# A nanobody against a bacterial peptidase

A tryptophan on a helix, with a glutamate beside it, is the most distinctive residue of the site considered here. The target is a peptidase from the Bacteroidota/Chlorobiota group, or possibly one domain of it, and the binder is a nanobody (VHH) of 123 residues. All structures and outcomes below are computed predictions, plausible but untested by experiment.

Target sequence: MIESIAHKGLRLLWEKNDASKLPSEQVEKIRRILSILNTAKTLDPLRMIPGYKLHSLSGDLKGFWSVWVTGNYRIYFRFEEGSVFDINYSDYH

Starting nanobody: EVQLVESGGGVVQPGRSLRLSCAASGFSVSDHIMHWVRQAPGKGLEWIGNINGMGFTNYNPSLKSLVTISRDDSTNTLYLQMNSLRAEDTAIYYCARAGEGRARDRLRRLEYWGKGTLVTVSS

The predicted pose of the binder on its target:
């Protein structure tokens, strides 16, 4: 279950179905990722999708998990006992 | 002005089903996370579940098999379907809308509340 979203553009999409702050070509994949994050009790559904490239992060983002959107864009988040926190979206690496 | 009006409550026999409605005005139900909450006699508030602007739902795990939240955007109305009602489901049922606050407690994020509708499950 999604508990908090740090990224404003993702928050507008999640709360108001307003995609105006996200790249239009990515919106449908972002909706699918958010849907999976909201229903997931474990990370296994994400892990089973090879194209999402689920992996844990290190350094300043230790405790976060990352999934691939497209290009250099990632969605990253904390996951604790079926709850998803601090969901963010950025172009990095 | 934001207003929420619950309806559909009443006395119902155990084992029956009931659908509650929440008519919203002053905003579109599709633009906000909408919640159902209940308060049984002598108890605190119990979160039932929510539905977001994308139409995805979340439920209190203890109630998940008993309830379904839906909405009709054309009538700006939120619904709570309850099945197999029991005496312990007797409560005042509220619909509520999240405000702009980001408190970690779900109930503390709820800024706008309806007056509630009473459901009494009586044998």
């Amino acid at each position: 279950m999604i508990e908090s979203i740090a990224h404003k553009g993702l928050r507008l999409l999640w709360e108001k179905n307003d995609a105006s702050k996200l790249p239009s070509e990515q919106v449908e994949k972002i909706r699918r990722i958010l849907s999976i994050l909201n229903t997931a009790k474990t990370l296994d559904p994400l892990r089973m999708i090879p194209g999402y490239k689920l992996h844990s992060l290190s350094g300043d983002l230790k405790g976060f998990w990352s999934v691939w959107v497209t290009g250099n864009y990632r969605i990253y988040f904390r996951f604790e006992e079926g709850s998803v926190f601090d969901i963010n979206y950025s172009d990095y690496h | 002005e934001v207003q929420l009006v619950e309806s559909g409550g009443g006395v119902v026999q155990p084992g029956r089903s009931l659908r509650l409605s929440c008519a919203a005005s002053g905003f579109s139900v599709s633009d906000h996370i909408m919640h159902w909450v209940r308060q049984a006699p002598g108890k605190g508030l119990e979160w039932i579940g929510n539905i977001n602007g994308m139409g995805f739902t979340n439920y209190n795990p203890s109630l998940k098999s008993l309830v379904t939240i839906s909405r009709d955007d054309s009538t700006n109305t939120l619904y709570l379907q309850m099945n197999s009602l029991r005496a312990e489901d007797t409560a005042i049922y509220y619909c509520a809308r999240a405000g702009e606050g980001r408190a970690r407690d779900r109930l503390r994020r709820l800024e706008y509340w309806g007056k509630g509708t009473l459901v009494t499950v009586s044998s």

Residues are numbered sequentially along each chain, without an antibody scheme. At the start, the binder's CDR2 lies against target Trp14, CDR1 touches target Glu15, and CDR3 forms salt bridges with target Glu3 and Glu15. Each mutant is made from, and compared with, the best design so far, called the parent sequence.

## 1. Ile33 to Phe

Ile33, in the binder's CDR1, rests against target Glu15. With Phe in its place, the nanobody is predicted to bind worse. The mutant has no reliable bound structure, so it is only an inference that the ring is too bulky to fit beside the helix.

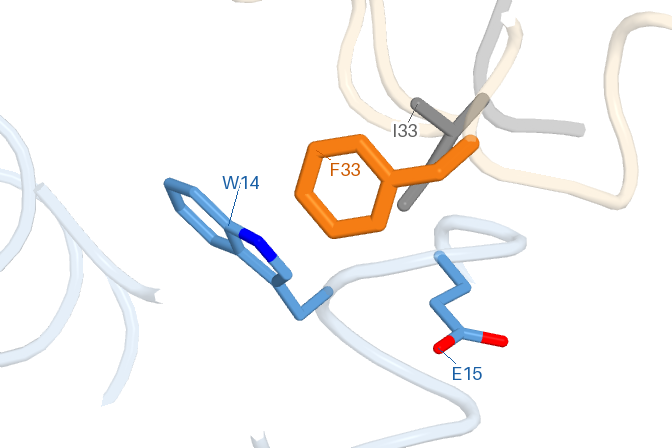
Ile33 to Phe, with the old side chain in gray, the new one in orange, and target Trp14 and Glu15 in blue. The close-ups each come from a single predicted structure, whose polar contacts are dashed; the description keeps to bonds found in a majority of the models.

## 2. Glu100 to Tyr

Glu100, in CDR3, has no lasting contact with the target. Changing it to Tyr is expected to hurt. No dependable binding mode emerges, and the parent's contacts do not explain why. A large aromatic group may disturb the loop's shape.

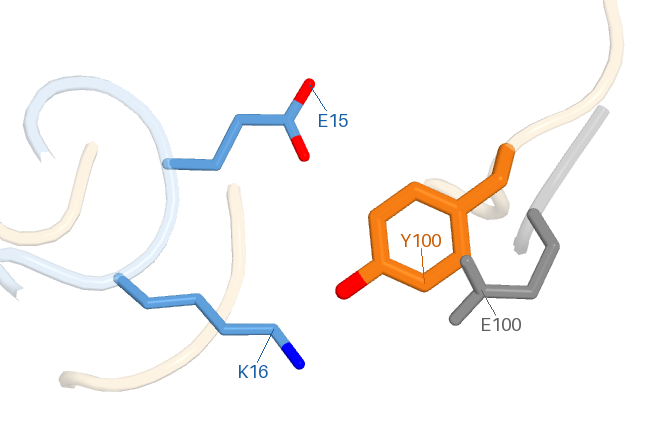
Glu100 to Tyr, with the mutant laid onto the parent's pose near target Glu15 and Lys16.

## 3. Gly53 to Ala

Gly53 of CDR2 shares a backbone-to-backbone hydrogen bond with target Glu15. The Ala mutant is a poorer predicted binder, and its position on the target is uncertain. Such a close approach of two main chains probably needs either glycine's small size or the backbone angles it allows.

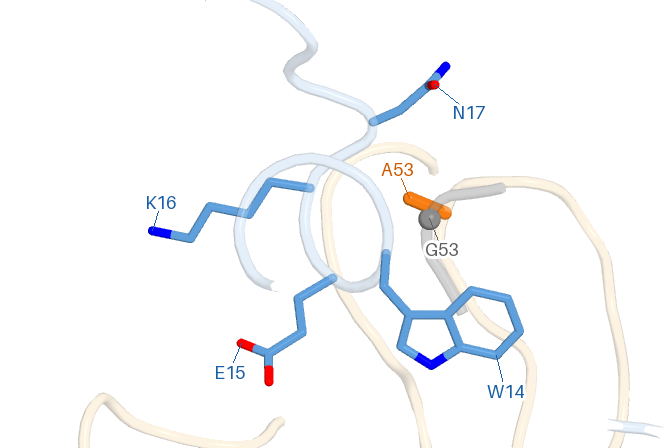
Gly53 to Ala beside target Trp14, Glu15, Lys16 and Asn17.

## 4. Asn52 to Met

The neighboring binder residue, Asn52, touches target Trp14 and hydrogen bonds to its backbone. A mutant with Met here is predicted to bind worse, with no well-defined complex. Methionine cannot donate a hydrogen bond from its side chain, and its extra nonpolar surface apparently does not compensate.

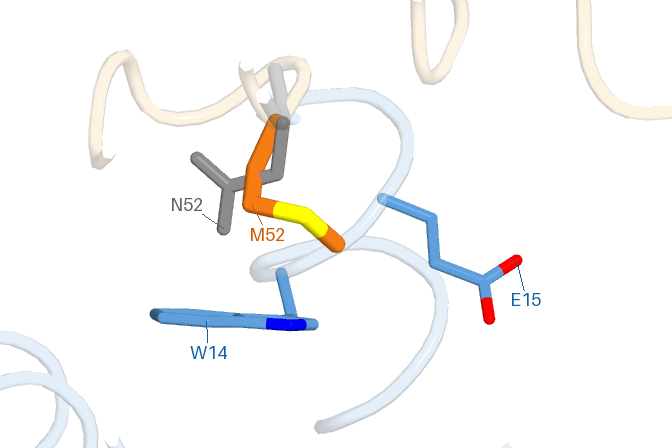
Asn52 to Met beside target Trp14 and Glu15.

## 5. Phe56 to Ile

Phe56, also in CDR2, lies against target Trp14 and Ser35. Replacing it with Ile is expected to help, and this mutant becomes the parent sequence.

Ile56 keeps the contact with Trp14 and gives up Ser35. In CDR3, binder Arg104 gains a salt bridge with target Glu80, and binder Arg109 a hydrogen bond to the backbone of target Glu3. The smaller side chain may let the whole nanobody settle differently, so that the benefit arises far from the mutation.

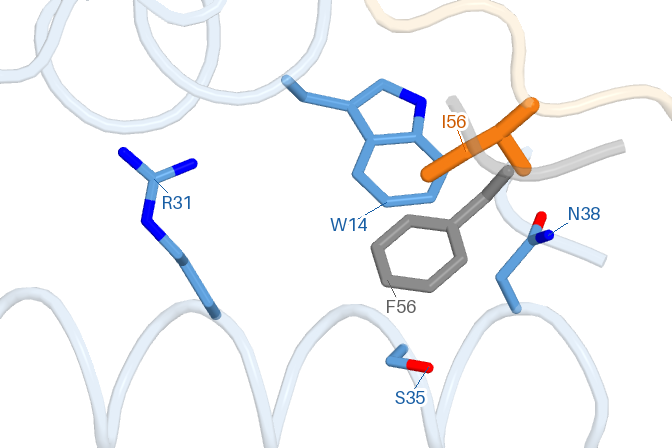
Phe56 to Ile among target Trp14, Arg31, Ser35 and Asn38.

## 6. Asn58 to Leu

Asn58 of CDR2 touches target Met1 and hydrogen bonds to target Asn38. The Leu mutant is predicted to bind far worse and cannot be placed with confidence. Leucine is close to asparagine in size and branching but has no amide, which points to the lost hydrogen bond as the likely cause.

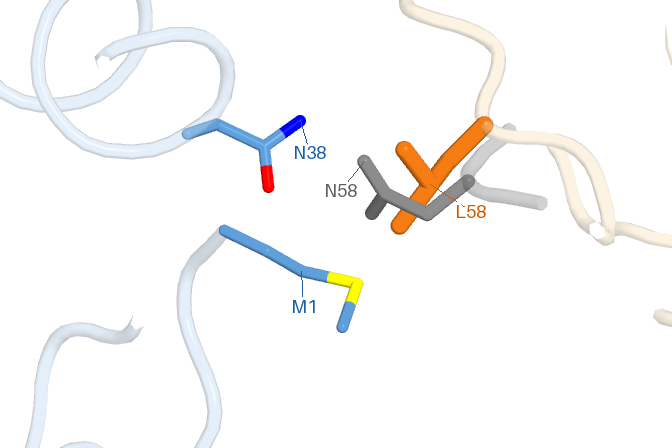
Asn58 to Leu with target Met1 and Asn38.

## 7. Met54 to Tyr

In the parent sequence, Met54 of CDR2 nestles against target Trp14 and Asn17. Tyr at this position makes a much poorer predicted binder, without a trustworthy bound arrangement. Methionine's slender, flexible chain may follow a contour that a rigid ring cannot.

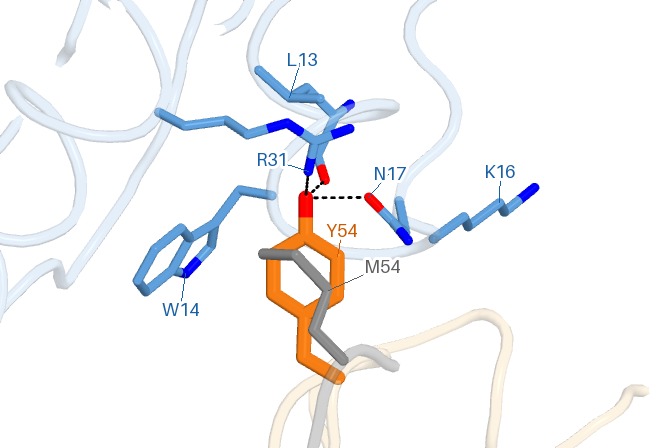
Met54 to Tyr among target Leu13, Trp14, Lys16, Asn17 and Arg31.

## 8. Asp31 to His

Asp31 of CDR1 leans on target Lys16. Mutation to His leaves predicted binding about the same, and the parent sequence is retained. His31 only grazes target Glu15 and Lys16. Binder Glu100 gains a salt bridge with that lysine while binder Arg104 loses its bridge to target Glu80, changes that may roughly cancel.

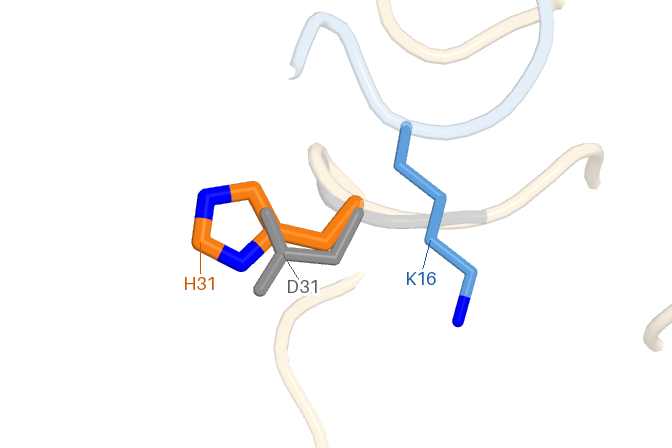
Asp31 to His near target Lys16, with the parent laid onto the mutant's pose.

## 9. Arg104 to Lys

Arg104 of CDR3 pairs with target Glu80 and lies against target Phe85. Substituting Lys is expected to hurt. Lys104 still touches Phe85, but the salt bridge is gone and its charge sits near target Arg78. Arginine's longer reach and broad guanidinium group seem necessary to deliver the charge to the acidic partner.

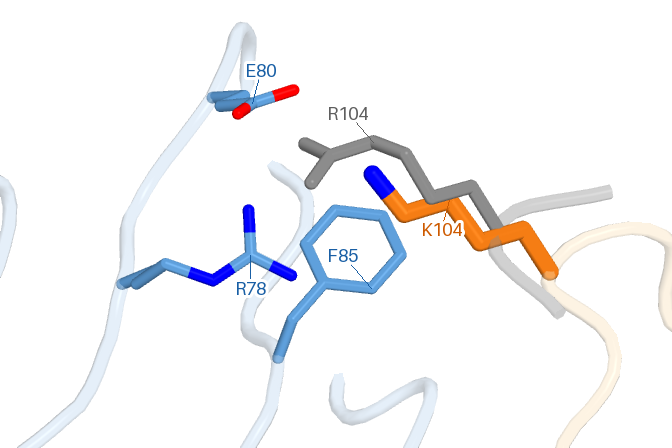
Arg104 to Lys with target Arg78, Glu80 and Phe85.

## 10. Met54 to Leu

Binder Met54, in contact with target Trp14 and Asn17, now becomes Leu. The mutant is predicted to bind far worse, and no convincing complex forms in the model. Since leucine is similar in size and also nonpolar, the position appears to depend on shape, perhaps on an unbranched chain.

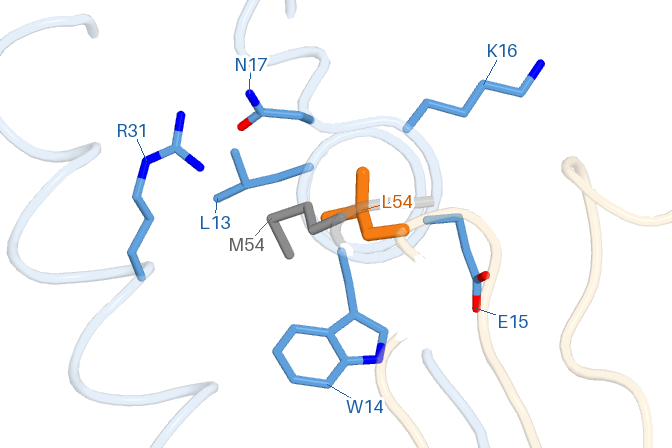
Met54 to Leu beside target Leu13 through Asn17 and Arg31.

## 11. Ile33 to Lys

This mutation puts Lys where binder Ile33 meets target Glu15. It is expected to hurt badly, and it leaves the binding geometry unresolved. A nearby opposite charge does not guarantee a useful salt bridge. Together with the Phe mutant, the result suggests that this spot suits a compact aliphatic side chain.

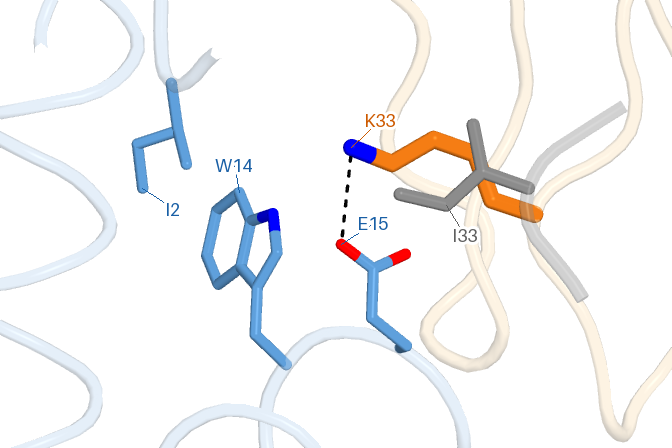
Ile33 to Lys with target Ile2, Trp14 and Glu15.

## 12. Arg108 to Lys

Arg108 of CDR3 makes no persistent contact with the target. The Lys mutant is a better predicted binder and takes over as the parent sequence. Lys108 has no regular partner either, but binder Arg102 now rests on target Ser4 and Ala6. The effect is presumably indirect, perhaps through the conformation of the loop.

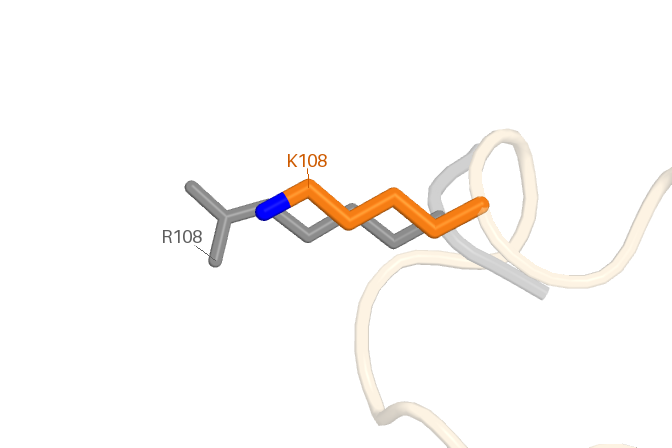
Arg108 to Lys, with no target residue close enough to be drawn.

## 13. Arg102 to Tyr

Binder Arg102, lying on target Ser4 and Ala6, is changed to Tyr. The resulting nanobody is predicted to bind worse.

Tyr102 hydrogen bonds to target Ser4 and Asp86 and touches Ser4, Ile5 and Ala6, and binder Pro61 reaches target Met1. However, binder Asp31, Arg106 and Arg109 lose their packing against target Lys16, Met1 and Glu3, respectively. A good local fit seems to come at the expense of the wider interface.

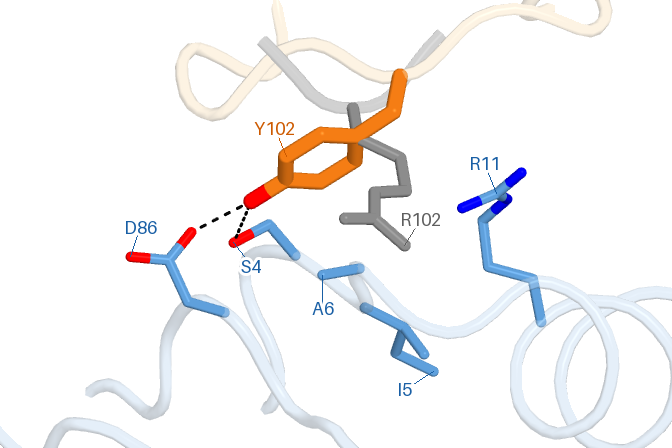
Arg102 to Tyr among target Ser4, Ile5, Ala6, Arg11 and Asp86, with the parent laid onto the mutant's pose.

## 14. Arg106 to Lys

Arg106 of CDR3 touches target Met1 and forms a salt bridge with target Glu3. Lys here gives a poorer predicted binder, although it preserves both interactions. Binder Asn52 and Met54 gain packing around target Trp14, while binder Arg102 leaves target Ser4 and Ala6 and binder Arg109 loses its packing on target Glu3. The shorter side chain may shift CDR3 out of its preferred position.

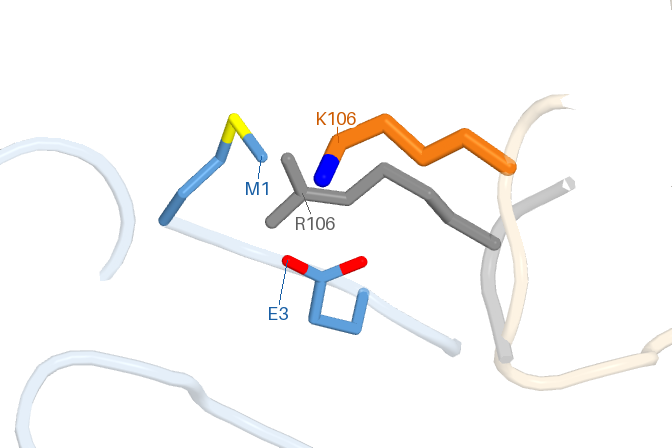
Arg106 to Lys with target Met1 and Glu3.

## 15. Glu100 to Gln

Binder Glu100, still without a steady partner, is replaced by its neutral counterpart, Gln. Predicted binding is essentially unchanged, so the mutation is not kept. Gln100 touches target Arg11, but binder Arg102 slips off target Ser4 and Ala6, possibly an even trade.

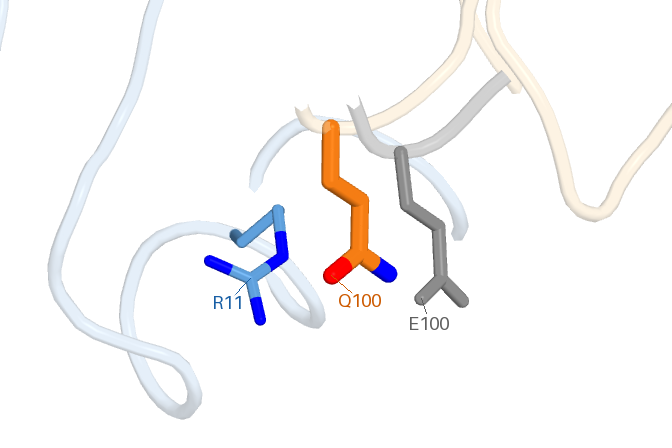
Glu100 to Gln near target Arg11.

## 16. Arg102 to Leu

Leu now replaces binder Arg102 over target Ser4 and Ala6. This mutant is predicted to bind better and becomes the parent sequence.

Leu102 touches Ala6, and binder Glu100 now lies against target Arg11 in a salt bridge. In the starting design, Arg102 sits close to the like charge of Arg11, so removing it may free Arg11 to pair with Glu100. Tyr also removes that charge, which suggests that leucine's more modest size matters too.

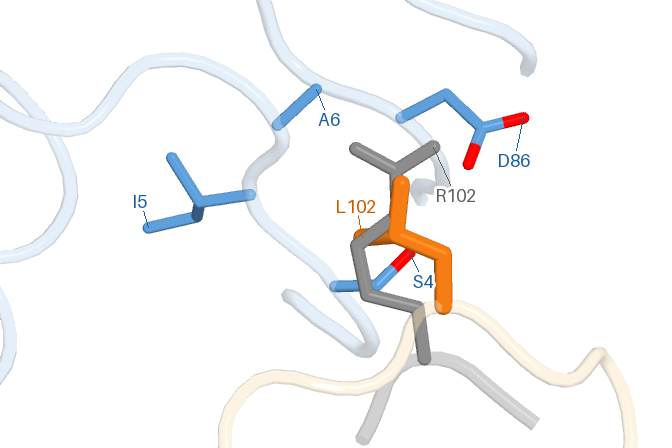
Arg102 to Leu among target Ser4, Ile5, Ala6 and Asp86.

## 17. Glu100 to Gln, with Leu102

Binder Glu100 is again changed to Gln, this time while it is paired with target Arg11. The mutation is expected to make little difference, and Glu stays. Gln100 keeps the packing against Arg11 without the salt bridge. The ion pair therefore seems to add little, and it is unlikely to be the whole explanation for the gain from Leu102.

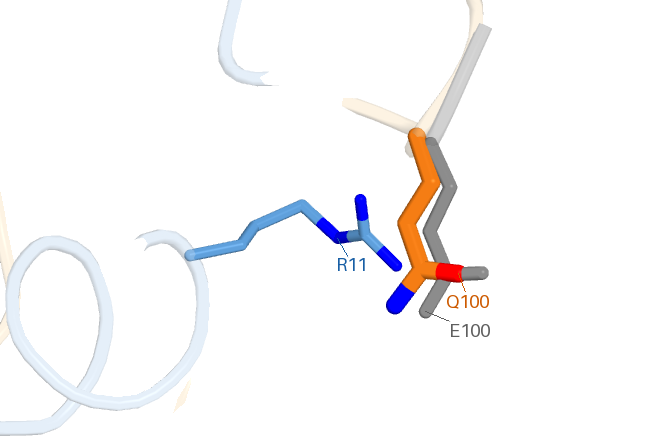
Glu100 to Gln beside target Arg11.

## 18. Met54 to Thr

Thr takes the place of binder Met54 against target Trp14 and Asn17. The mutant is a far poorer predicted binder, with no clear position on the target. Short, branched and polar, threonine probably cannot fill the space that methionine occupies. As with Tyr and Leu, the result suggests a need for a long, flexible chain.

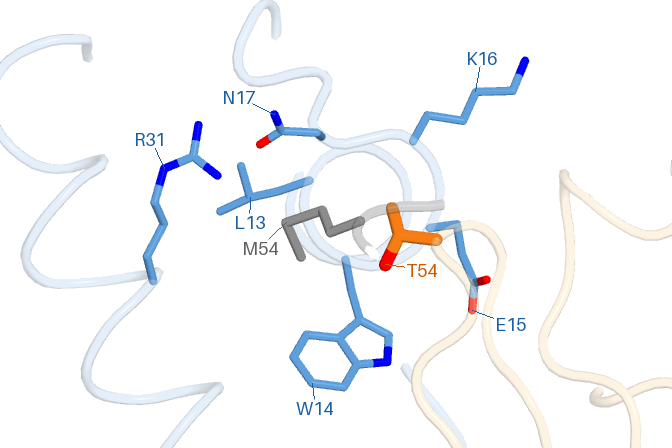
Met54 to Thr beside target Leu13 through Asn17 and Arg31.

## The resulting design

The best design carries Phe56 to Ile, Arg108 to Lys and Arg102 to Leu. It is predicted to bind far better than the starting nanobody, with moderate confidence in the modelled interface.

Final sequence: EVQLVESGGGVVQPGRSLRLSCAASGFSVSDHIMHWVRQAPGKGLEWIGNINGMGITNYNPSLKSLVTISRDDSTNTLYLQMNSLRAEDTAIYYCARAGEGLARDRLKRLEYWGKGTLVTVSS

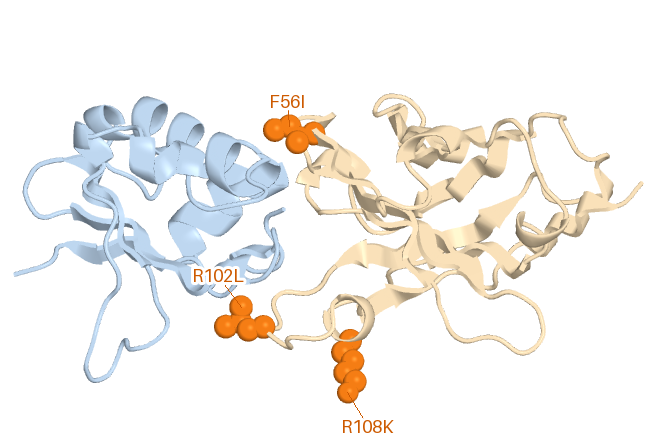
The whole final complex, with the target in pale blue, the binder in pale orange, and side chains that differ from the start as orange spheres.

## What this target wants from a binder

Around target Trp14 and Glu15, the predictions favor a closely fitted surface: Gly53 for the backbone approach, Asn52 for its hydrogen bond, flexible Met54, and compact Ile at binder positions 33 and 56. Nearby, they favor the amide of binder Asn58 facing target Asn38.

In CDR3, they favor arginine over lysine at 104 and 106, opposite target Glu80 and Glu3, with binder Arg109 also engaging Glu3. A medium-sized nonpolar residue suits position 102 beside target Ala6, and Lys is preferred to Arg at 108. Position 100 accepts Glu or Gln, and position 31 in CDR1 accepts Asp or His.

The predictions argue most strongly against replacing Met54, removing the amide at 58, or putting Lys at 33. They also disfavor the aromatic residues examined at 33, 54, 56, 100 and 102. On this target, a side chain is best judged by its predicted effect on the whole interface, since added local contacts can accompany losses elsewhere.